The starting design was a helical minibinder of 76 residues, set against a PqqD family protein from Streptomyces.

Starting sequence: MSAEDARVIVEATDILLSAEIMGRAFAWHMIDRIVKESPGLSPFALETIRRMRAMSPEELRKLRAEAQAIYERLSQ

Target sequence: MTEPRTVTLLTEDHGNVTIPEPSWCVGHADHRPDTYRVDLDHKGPEHRLTHDGDLLWTAFLGQAPHSTSPQARALGVFVEQGRYARTLNATELYDLAATFDAHADRLRELADQLAGLLEEEQR

Folding the sequences together gives this model.
Amino acid sequence: MTEPRTVTLLTEDHGNVTIPEPSWCVGHADHRPDTYRVDLDHKGPEHRLTHDGDLLWTAFLGQAPHSTSPQARALGVFVEQGRYARTLNATELYDLAATFDAHADRLRELADQLAGLLEEEQR
Amino acid sequence: MSAEDARVIVEATDILLSAEIMGRAFAWHMIDRIVKESPGLSPFALETIRRMRAMSPEELRKLRAEAQAIYERLSQ
């Protein structure tokens, strides 16, 4: 195994902070120097559930290594539900159900990826 | 402050006040997306949102209340 990759990010409260850069992280091109150290994070690719142009759900691998939240410090998957409120006819409801079925498959794939990564950490 | 400015500030403060459960980093992911999806935000609103990174929960609640009152007034 080569040396772990790292990234150095300027913070508002701690100057430059160096953290490990996991292989699943998409990088930090959007990083803002007014970010506080507790808010530094790694994010994987975003998986989006959309229906007729509305964003219903997103999920990505995430970890905020200096967060005060134990849940955010642990490697996990951040999940966000979008706003969605419509009255649907039967055909539209069947279409929405098919969309959710496909997204469930995406979540299972992501869960498998997370489980594999967590097993690697324990080795 | 426009109605859109006020609405976005209310939503952003709600997200950040909820950050104990999700973690602040991920709350900022959500806020940044809302800002990106709201290209008409004024420079004042953008600076206000930027300053939220340093606000206490009490300051955030005050900001939310002010923005909510403005939004309600402008939306009537």

The binder's second helix supplied most of the interface. Its Phe26 lay against target Phe60, Gly62, Gln63, Ala72 and Phe78, with His29 and Met30 of the same helix sharing that aromatic patch. On either side, binder Arg24 and Arg33 formed salt bridges with target Asp39 and Glu80, while the third helix reached the target loop around Asp34. Nothing was measured at the bench: all structures and effects on binding were computed. Each design was made from the baseline, the best design up to that point.

## Design 1

The E20V/R33K/R50E/R53Y mutant looked like a large step backward in predicted binding. It could not be placed reliably on the target. Binder Arg33 and Arg53 had paired with target Glu80 and Asp34, whereas the other edited residues only grazed the surface. Shortening one cation and removing the other may have weakened those pairings, but no edit was isolated.

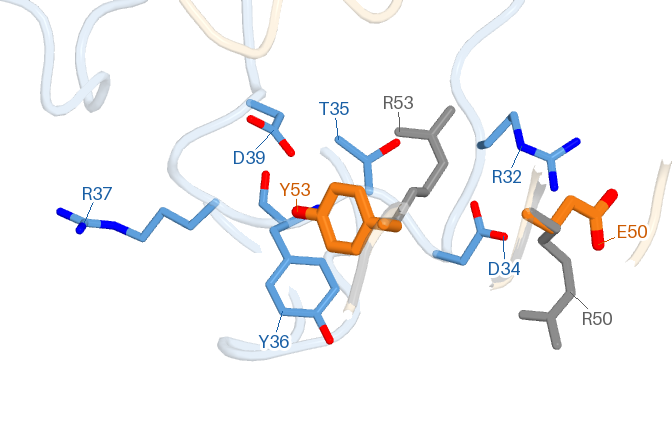
R53Y and R50E, overlaid on the baseline pose near target Arg32, Asp34 and Tyr36, with old side chains gray, new ones orange and target residues blue. Here and below, any dashes link polar atoms that lie close in one sampled model; the description keeps to bonds found in a majority of the models.

## Design 2

Predicted affinity for R24Y showed a steep decline from the baseline. Binder Arg24, in the second helix, had rested against target Asp39 and formed a salt bridge with it. Tyrosine offers bulk but no positive charge, and the absence of a dependable pose suggested that the ion pair helped to locate the helix.

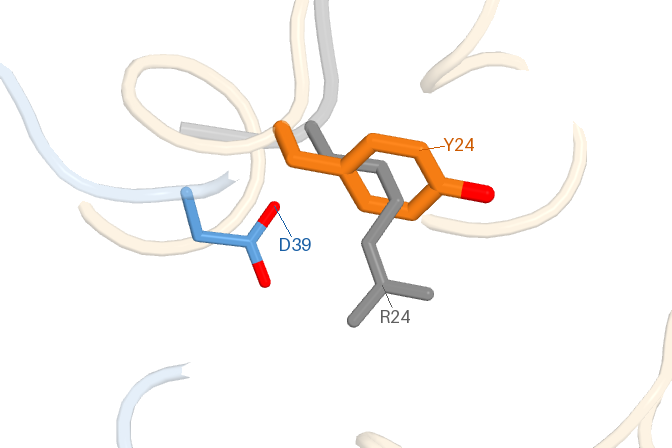
R24Y, overlaid on the baseline pose beside target Asp39.

## Design 3

Per the model, T13I/G23S/F26A/R50K probably impaired recognition of the target. No clear binding mode emerged. The edits removed the binder's Phe26 ring from the aromatic patch and added a side chain at loop residue Gly23, which had skimmed target Ser67, Ser69 and Ala72. Either could have mattered, and neither was separated from the more peripheral edits.

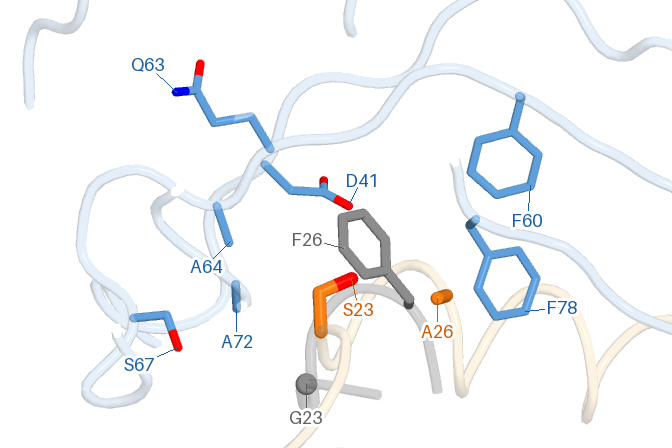
F26A and G23S among target residues including Phe60, Ser67, Ala72 and Phe78.

## Design 4

For binding to the target, R50Y was predicted to be beneficial. Binder Arg50, in the third helix, had only brushed target Arg32 and Asp34, whereas the tyrosine settled against Arg32. An aromatic ring can lie along an arginine without repelling it, which plausibly explained the gain, although binder Arg33 also came near the like charge of target Arg48. This design became the baseline.

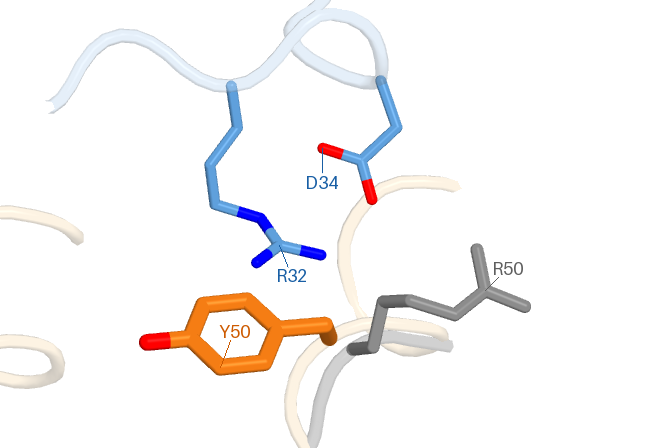
R50Y beside target Arg32 and Asp34.

## Design 5

The F26V/R33K/E37D/Y50L mutant looked like a major setback in the prediction. Its placement was uncertain. The binder lost aromatic rings at position 26, facing the hydrophobic patch, and position 50, facing target Arg32. Lysine also replaced binder Arg33, which in this baseline bridged target Glu46 and Glu80 and leaned on Leu55. Binder Glu37 had no steady partner. The loss could not be assigned to any single edit.

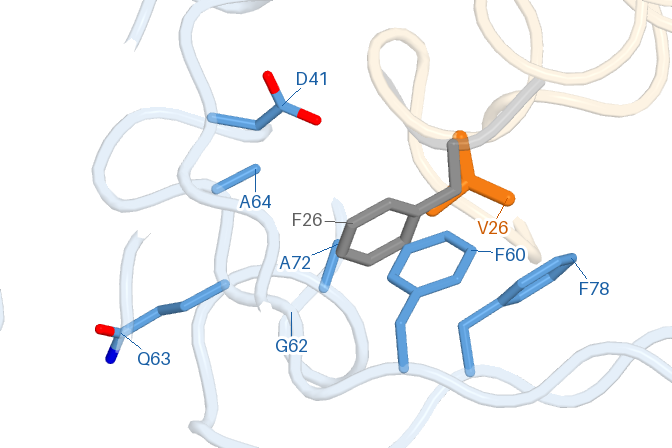
F26V at the target patch around Phe60, Ala72 and Phe78.

## Design 6

Computed affinity for A25V fell far below the baseline. Binder Ala25, in the second helix, had fitted against target Asp39 and Asp41, and the valine variant found no convincing pose. With the helix seated this way and its other residues unchanged, there was probably little room for a branched, nonpolar side chain beside the carboxylates.

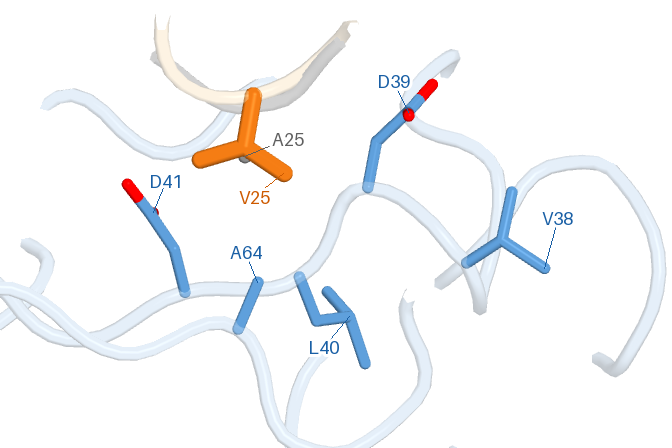
A25V near target Val38, Asp39, Asp41 and Ala64.

## Design 7

According to the model, E47D probably left recognition of the target intact. Neither glutamate nor aspartate at this third-helix position made a lasting contact with the target, so shortening the side chain while keeping its charge presumably disturbed little. The edit was not carried forward.

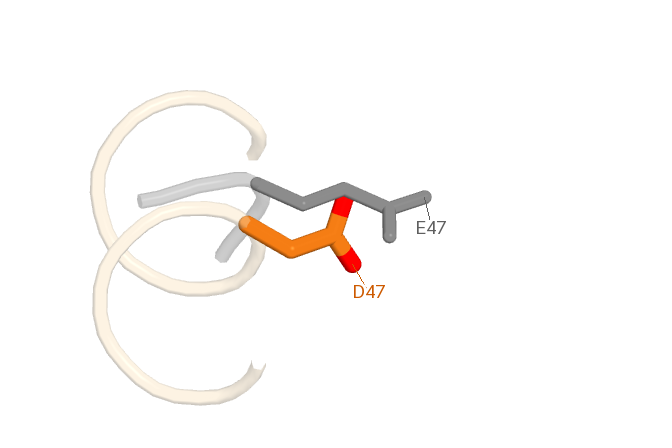
E47D, with no target residue near enough to be drawn.

## Design 8

For modelled binding, G23S/A25K/R33I/E37I was very harmful. No trustworthy pose remained. Lysine at binder position 25 might have complemented target Asp39 and Asp41, but it needs far more space than alanine. Isoleucine at binder position 33 could not preserve the salt bridges to target Glu46 and Glu80, and the loop glycine was replaced as well, leaving several possible causes.

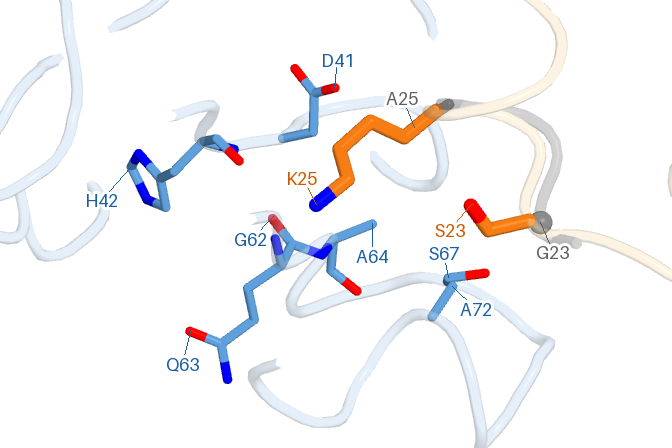
A25K and G23S, overlaid on the baseline pose near target Asp41, Ala64, Ser67 and Ala72.

## Design 9

The H29R/A54R mutant looked like an improvement in predicted binding. Binder Arg29 kept the histidine's contacts with target Lys43 and Phe60, and exchanged a hydrogen bond to target Glu46 for a salt bridge with Asp41. In the third helix, Ala54 had scarcely reached target Tyr36, whereas Arg54 paired with target Glu12. Binder Arg53 lost its contact with target Tyr36. Both new arginines found acidic partners, so either or both may have helped, and both entered the baseline.

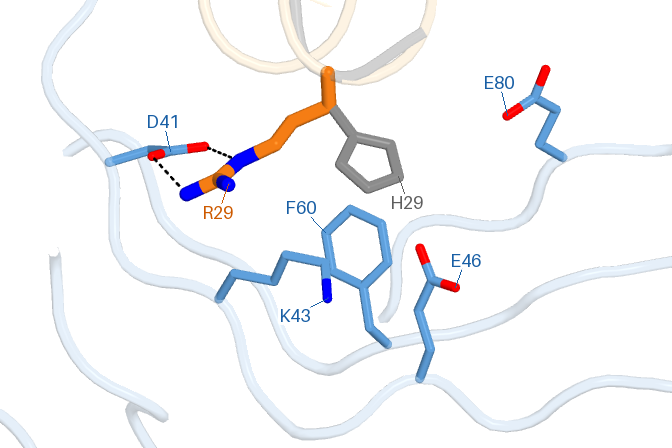
H29R among target Asp41, Lys43, Glu46, Phe60 and Glu80.

## Design 10

Expected affinity for I21V/M22Q/R53K/R54I dropped sharply from the baseline. The binder loop lost the backbone hydrogen bond from position 21 to target Ser69 and the contact of Met22 with target Phe78. Binder Lys53 and Ile54 still touched the target, but the salt bridges to its Asp34 and Glu12 were gone. The pose shifted, drawing binder Ala25 off target Asp39 and Asp41, and binder Phe26 off target Phe60. New packing by binder Arg29 and Arg33 apparently did not compensate.

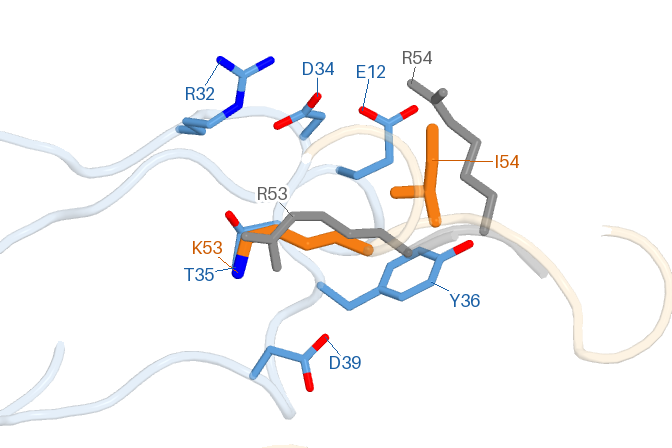
R53K and R54I near target Glu12, Asp34, Thr35 and Tyr36.

## Design 11

Per the model, G23A/F26M probably impaired recognition severely. The binder had no well-defined seat. Methionine kept position 26 hydrophobic but lacked the flat ring that had met target Phe60 and Phe78. Alanine added a methyl group where the binder loop passed target Ser67, Ser69 and Ala72. The two effects could not be told apart.

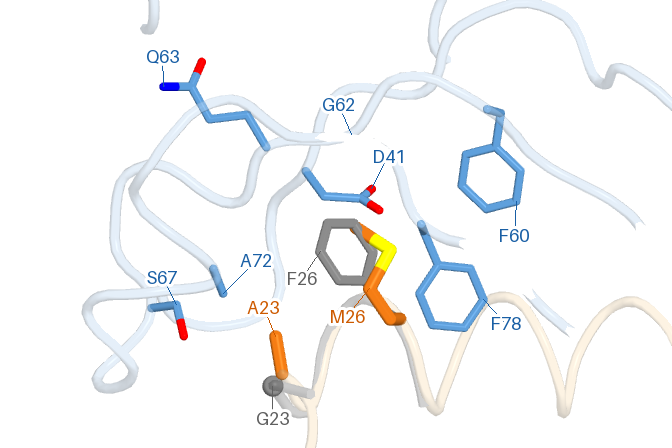
F26M and G23A near target Phe60, Ser67, Ala72 and Phe78.

## Design 12

For predicted binding, F26A was roughly inconsequential. Of the ring's former partners, binder Ala26 retained only target Phe78. The pose shifted: the binder loop let go of target Ser69 and Phe78, while binder Arg29 moved onto target Gly62 and Phe78, and binder Arg33 onto target Glu80. This repacking may have offset the missing ring, and it cast suspicion on the edits that had accompanied earlier changes at position 26. The baseline kept phenylalanine.

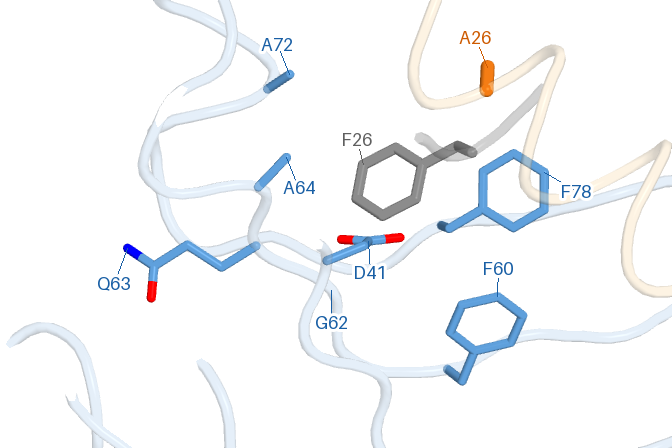
F26A facing target Phe60, Gly62, Ala72 and Phe78.

## Design 13

The I21Q/R54L mutant looked like a long step backward in computed binding. Its position on the target was unresolved. Leucine could not replace the salt bridge from binder Arg54 to target Glu12. Binder Ile21 had bonded to target Ser69 through its backbone, so any effect of glutamine there may have been indirect. Both positions had also changed in design 10, and their contributions remained entangled.

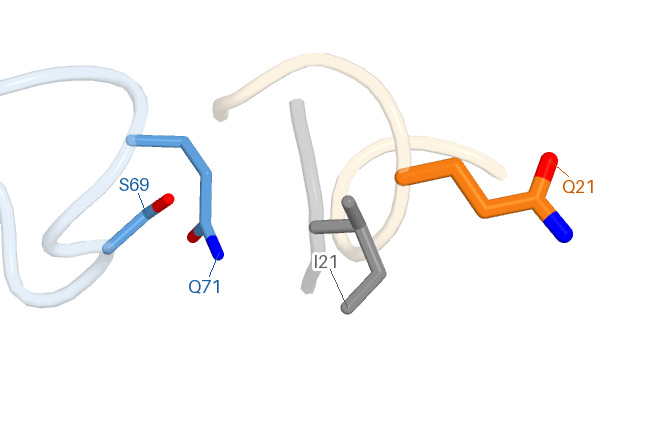
I21Q beside target Ser69 and Gln71.

## Design 14

Modelled affinity for G23S showed a large decline from the baseline. Although binder Gly23 made only glancing contact with target Ser67, Ser69 and Ala72, serine alone left no reliable pose. Those light contacts did not explain so large an effect. Glycine may have permitted a close approach or a backbone turn that other residues disfavor, consistent with the poor showing of every design carrying serine or alanine here.

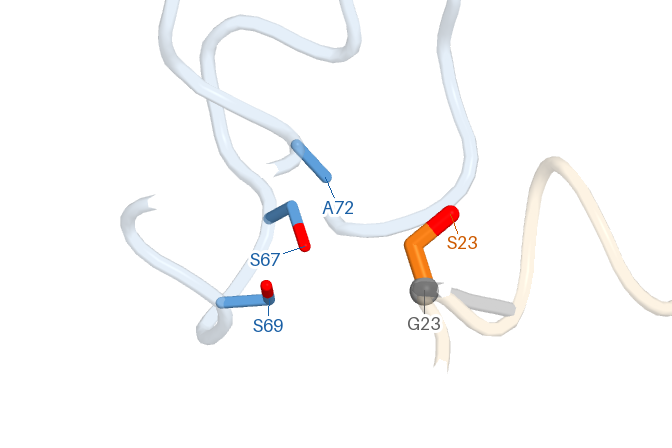
G23S beside target Ser67, Ser69 and Ala72.

## Design 15

By the model's account, Y50D probably weakened recognition of the target. Binder Asp50 formed a salt bridge with target Arg32 in place of the tyrosine's packing. However, neighboring binder Arg53 moved against that same arginine and gave up its salt bridge to target Asp34. One ion pair thus seemed to come at the price of another, with the aromatic contact lost besides.

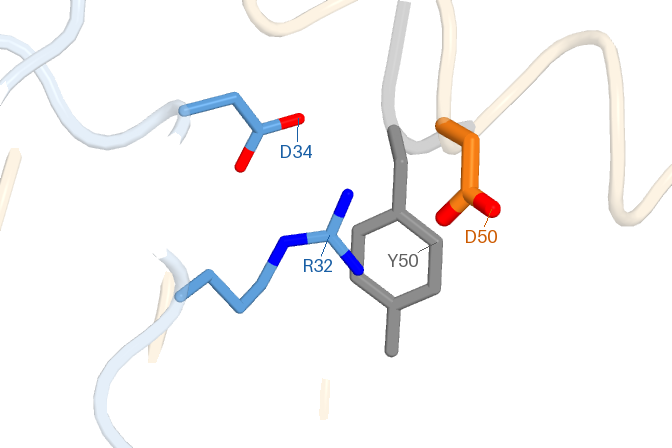
Y50D beside target Arg32 and Asp34.

## Design 16

For binding to the target, E20P/A25V/M30R/K36R was computed to be beneficial. Binder Arg30 kept methionine's contacts with target Phe78 and Glu80 and added a salt bridge to the latter. Binder Arg36 reached target Glu46, where lysine had lacked a steady partner, while Pro20 in the binder loop made no lasting contact.

The pose shifted. Binder Val25 now lay against target Ala64 and Ala72, a less polar setting than the aspartates that alanine had faced, which may explain why an edit so costly in design 6 was accommodated here. Binder Phe26 left target Phe60 and gained Gln71, binder Arg29 spread onto target Gly62 and Phe78, and the loop's hydrogen bond to target Ser69 was lost. No edit could be credited alone, and all four entered the baseline.

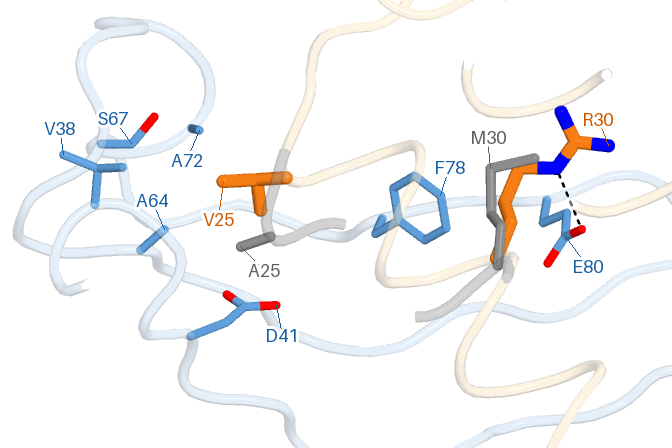
A25V and M30R near target Ala64, Ala72, Phe78 and Glu80.

## Design 17

The E37D mutant looked like an improvement in the prediction. Binder Glu37, once without a partner, had come to pair with target Arg48. Aspartate kept that salt bridge with a side chain one methylene shorter, and binder Arg33 gained close contact with target Glu80. The shorter, less flexible link may have seated the second helix more snugly. The edit was carried forward.

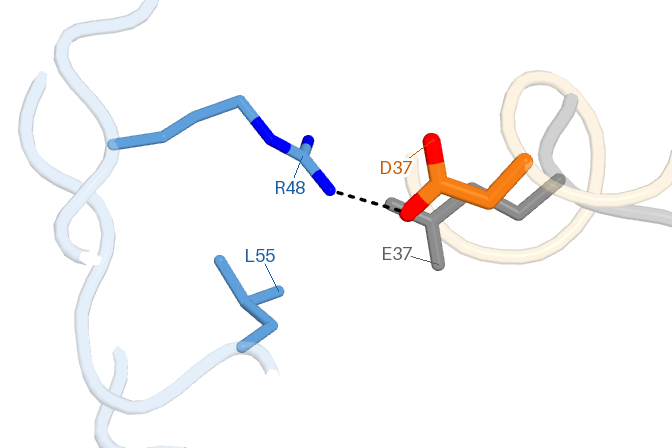
E37D near target Arg48 and Leu55.

## Design 18

Predicted affinity for R53Q fell steeply from the baseline. In the shifted pose, binder Arg53 had lain along target Thr35 and paired with target Asp39. Glutamine can donate hydrogen bonds but carries no charge, and the variant could not be placed with confidence. The salt bridge probably helped to hold the third helix against the target.

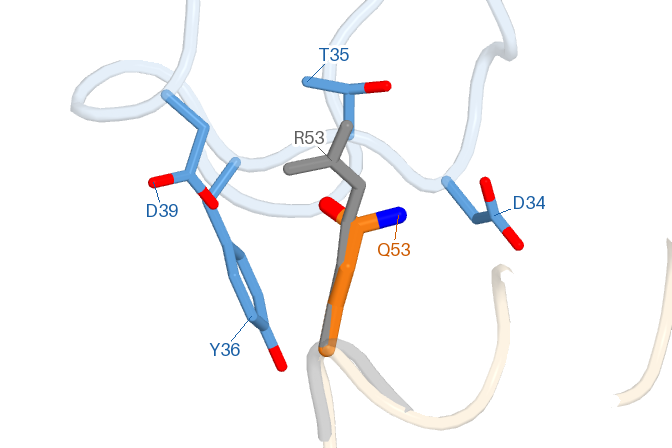
R53Q, overlaid on the baseline pose near target Asp34, Thr35, Tyr36 and Asp39.

## What the predictions favored

Design 17 was the best overall and was predicted to bind far better than the start, with a confidently modelled interface. It carried E20P/A25V/H29R/M30R/K36R/E37D/R50Y/A54R.

Final sequence: MSAEDARVIVEATDILLSAPIMGRVFAWRRIDRIVRDSPGLSPFALETIYRMRRMSPEELRKLRAEAQAIYERLSQ

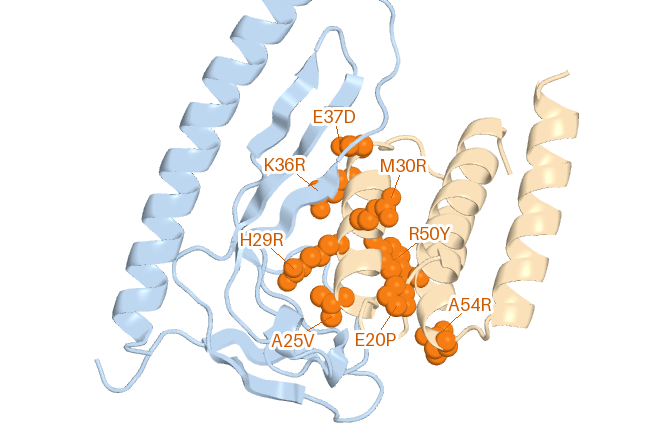
The final complex, with the target pale blue, the binder pale orange and side chains that differ from the start as orange spheres.

The predictions favored a helix laid across the target's hydrophobic patch and surrounded by complementary charges. At the center, binder Val25 met target Ala64 and Ala72, and binder Phe26 met target Gln71, Ala72 and Phe78, although its ring had been dispensable in an earlier baseline. Arginine suited binder positions 29, 30 and 33, where it could lie against nonpolar surface while reaching target Asp41 or Glu80.

Around this center, binder Arg24 and Arg53 paired with target Asp39, and single edits gave the clearest support for keeping these arginines. Binder Arg36 and Arg54 paired with target Glu46 and Asp34. The target's basic Lys43, Arg48 and Arg32 were met by binder Asp32, Asp37 and Glu47, respectively. The shorter acid was preferred at position 37, while at position 50, also facing target Arg32, tyrosine was preferred to arginine or aspartate.

The predictions argued against adding a side chain at binder Gly23, neutralizing binder Arg24 or Arg53, and enlarging position 25 while it still faced the target's aspartates.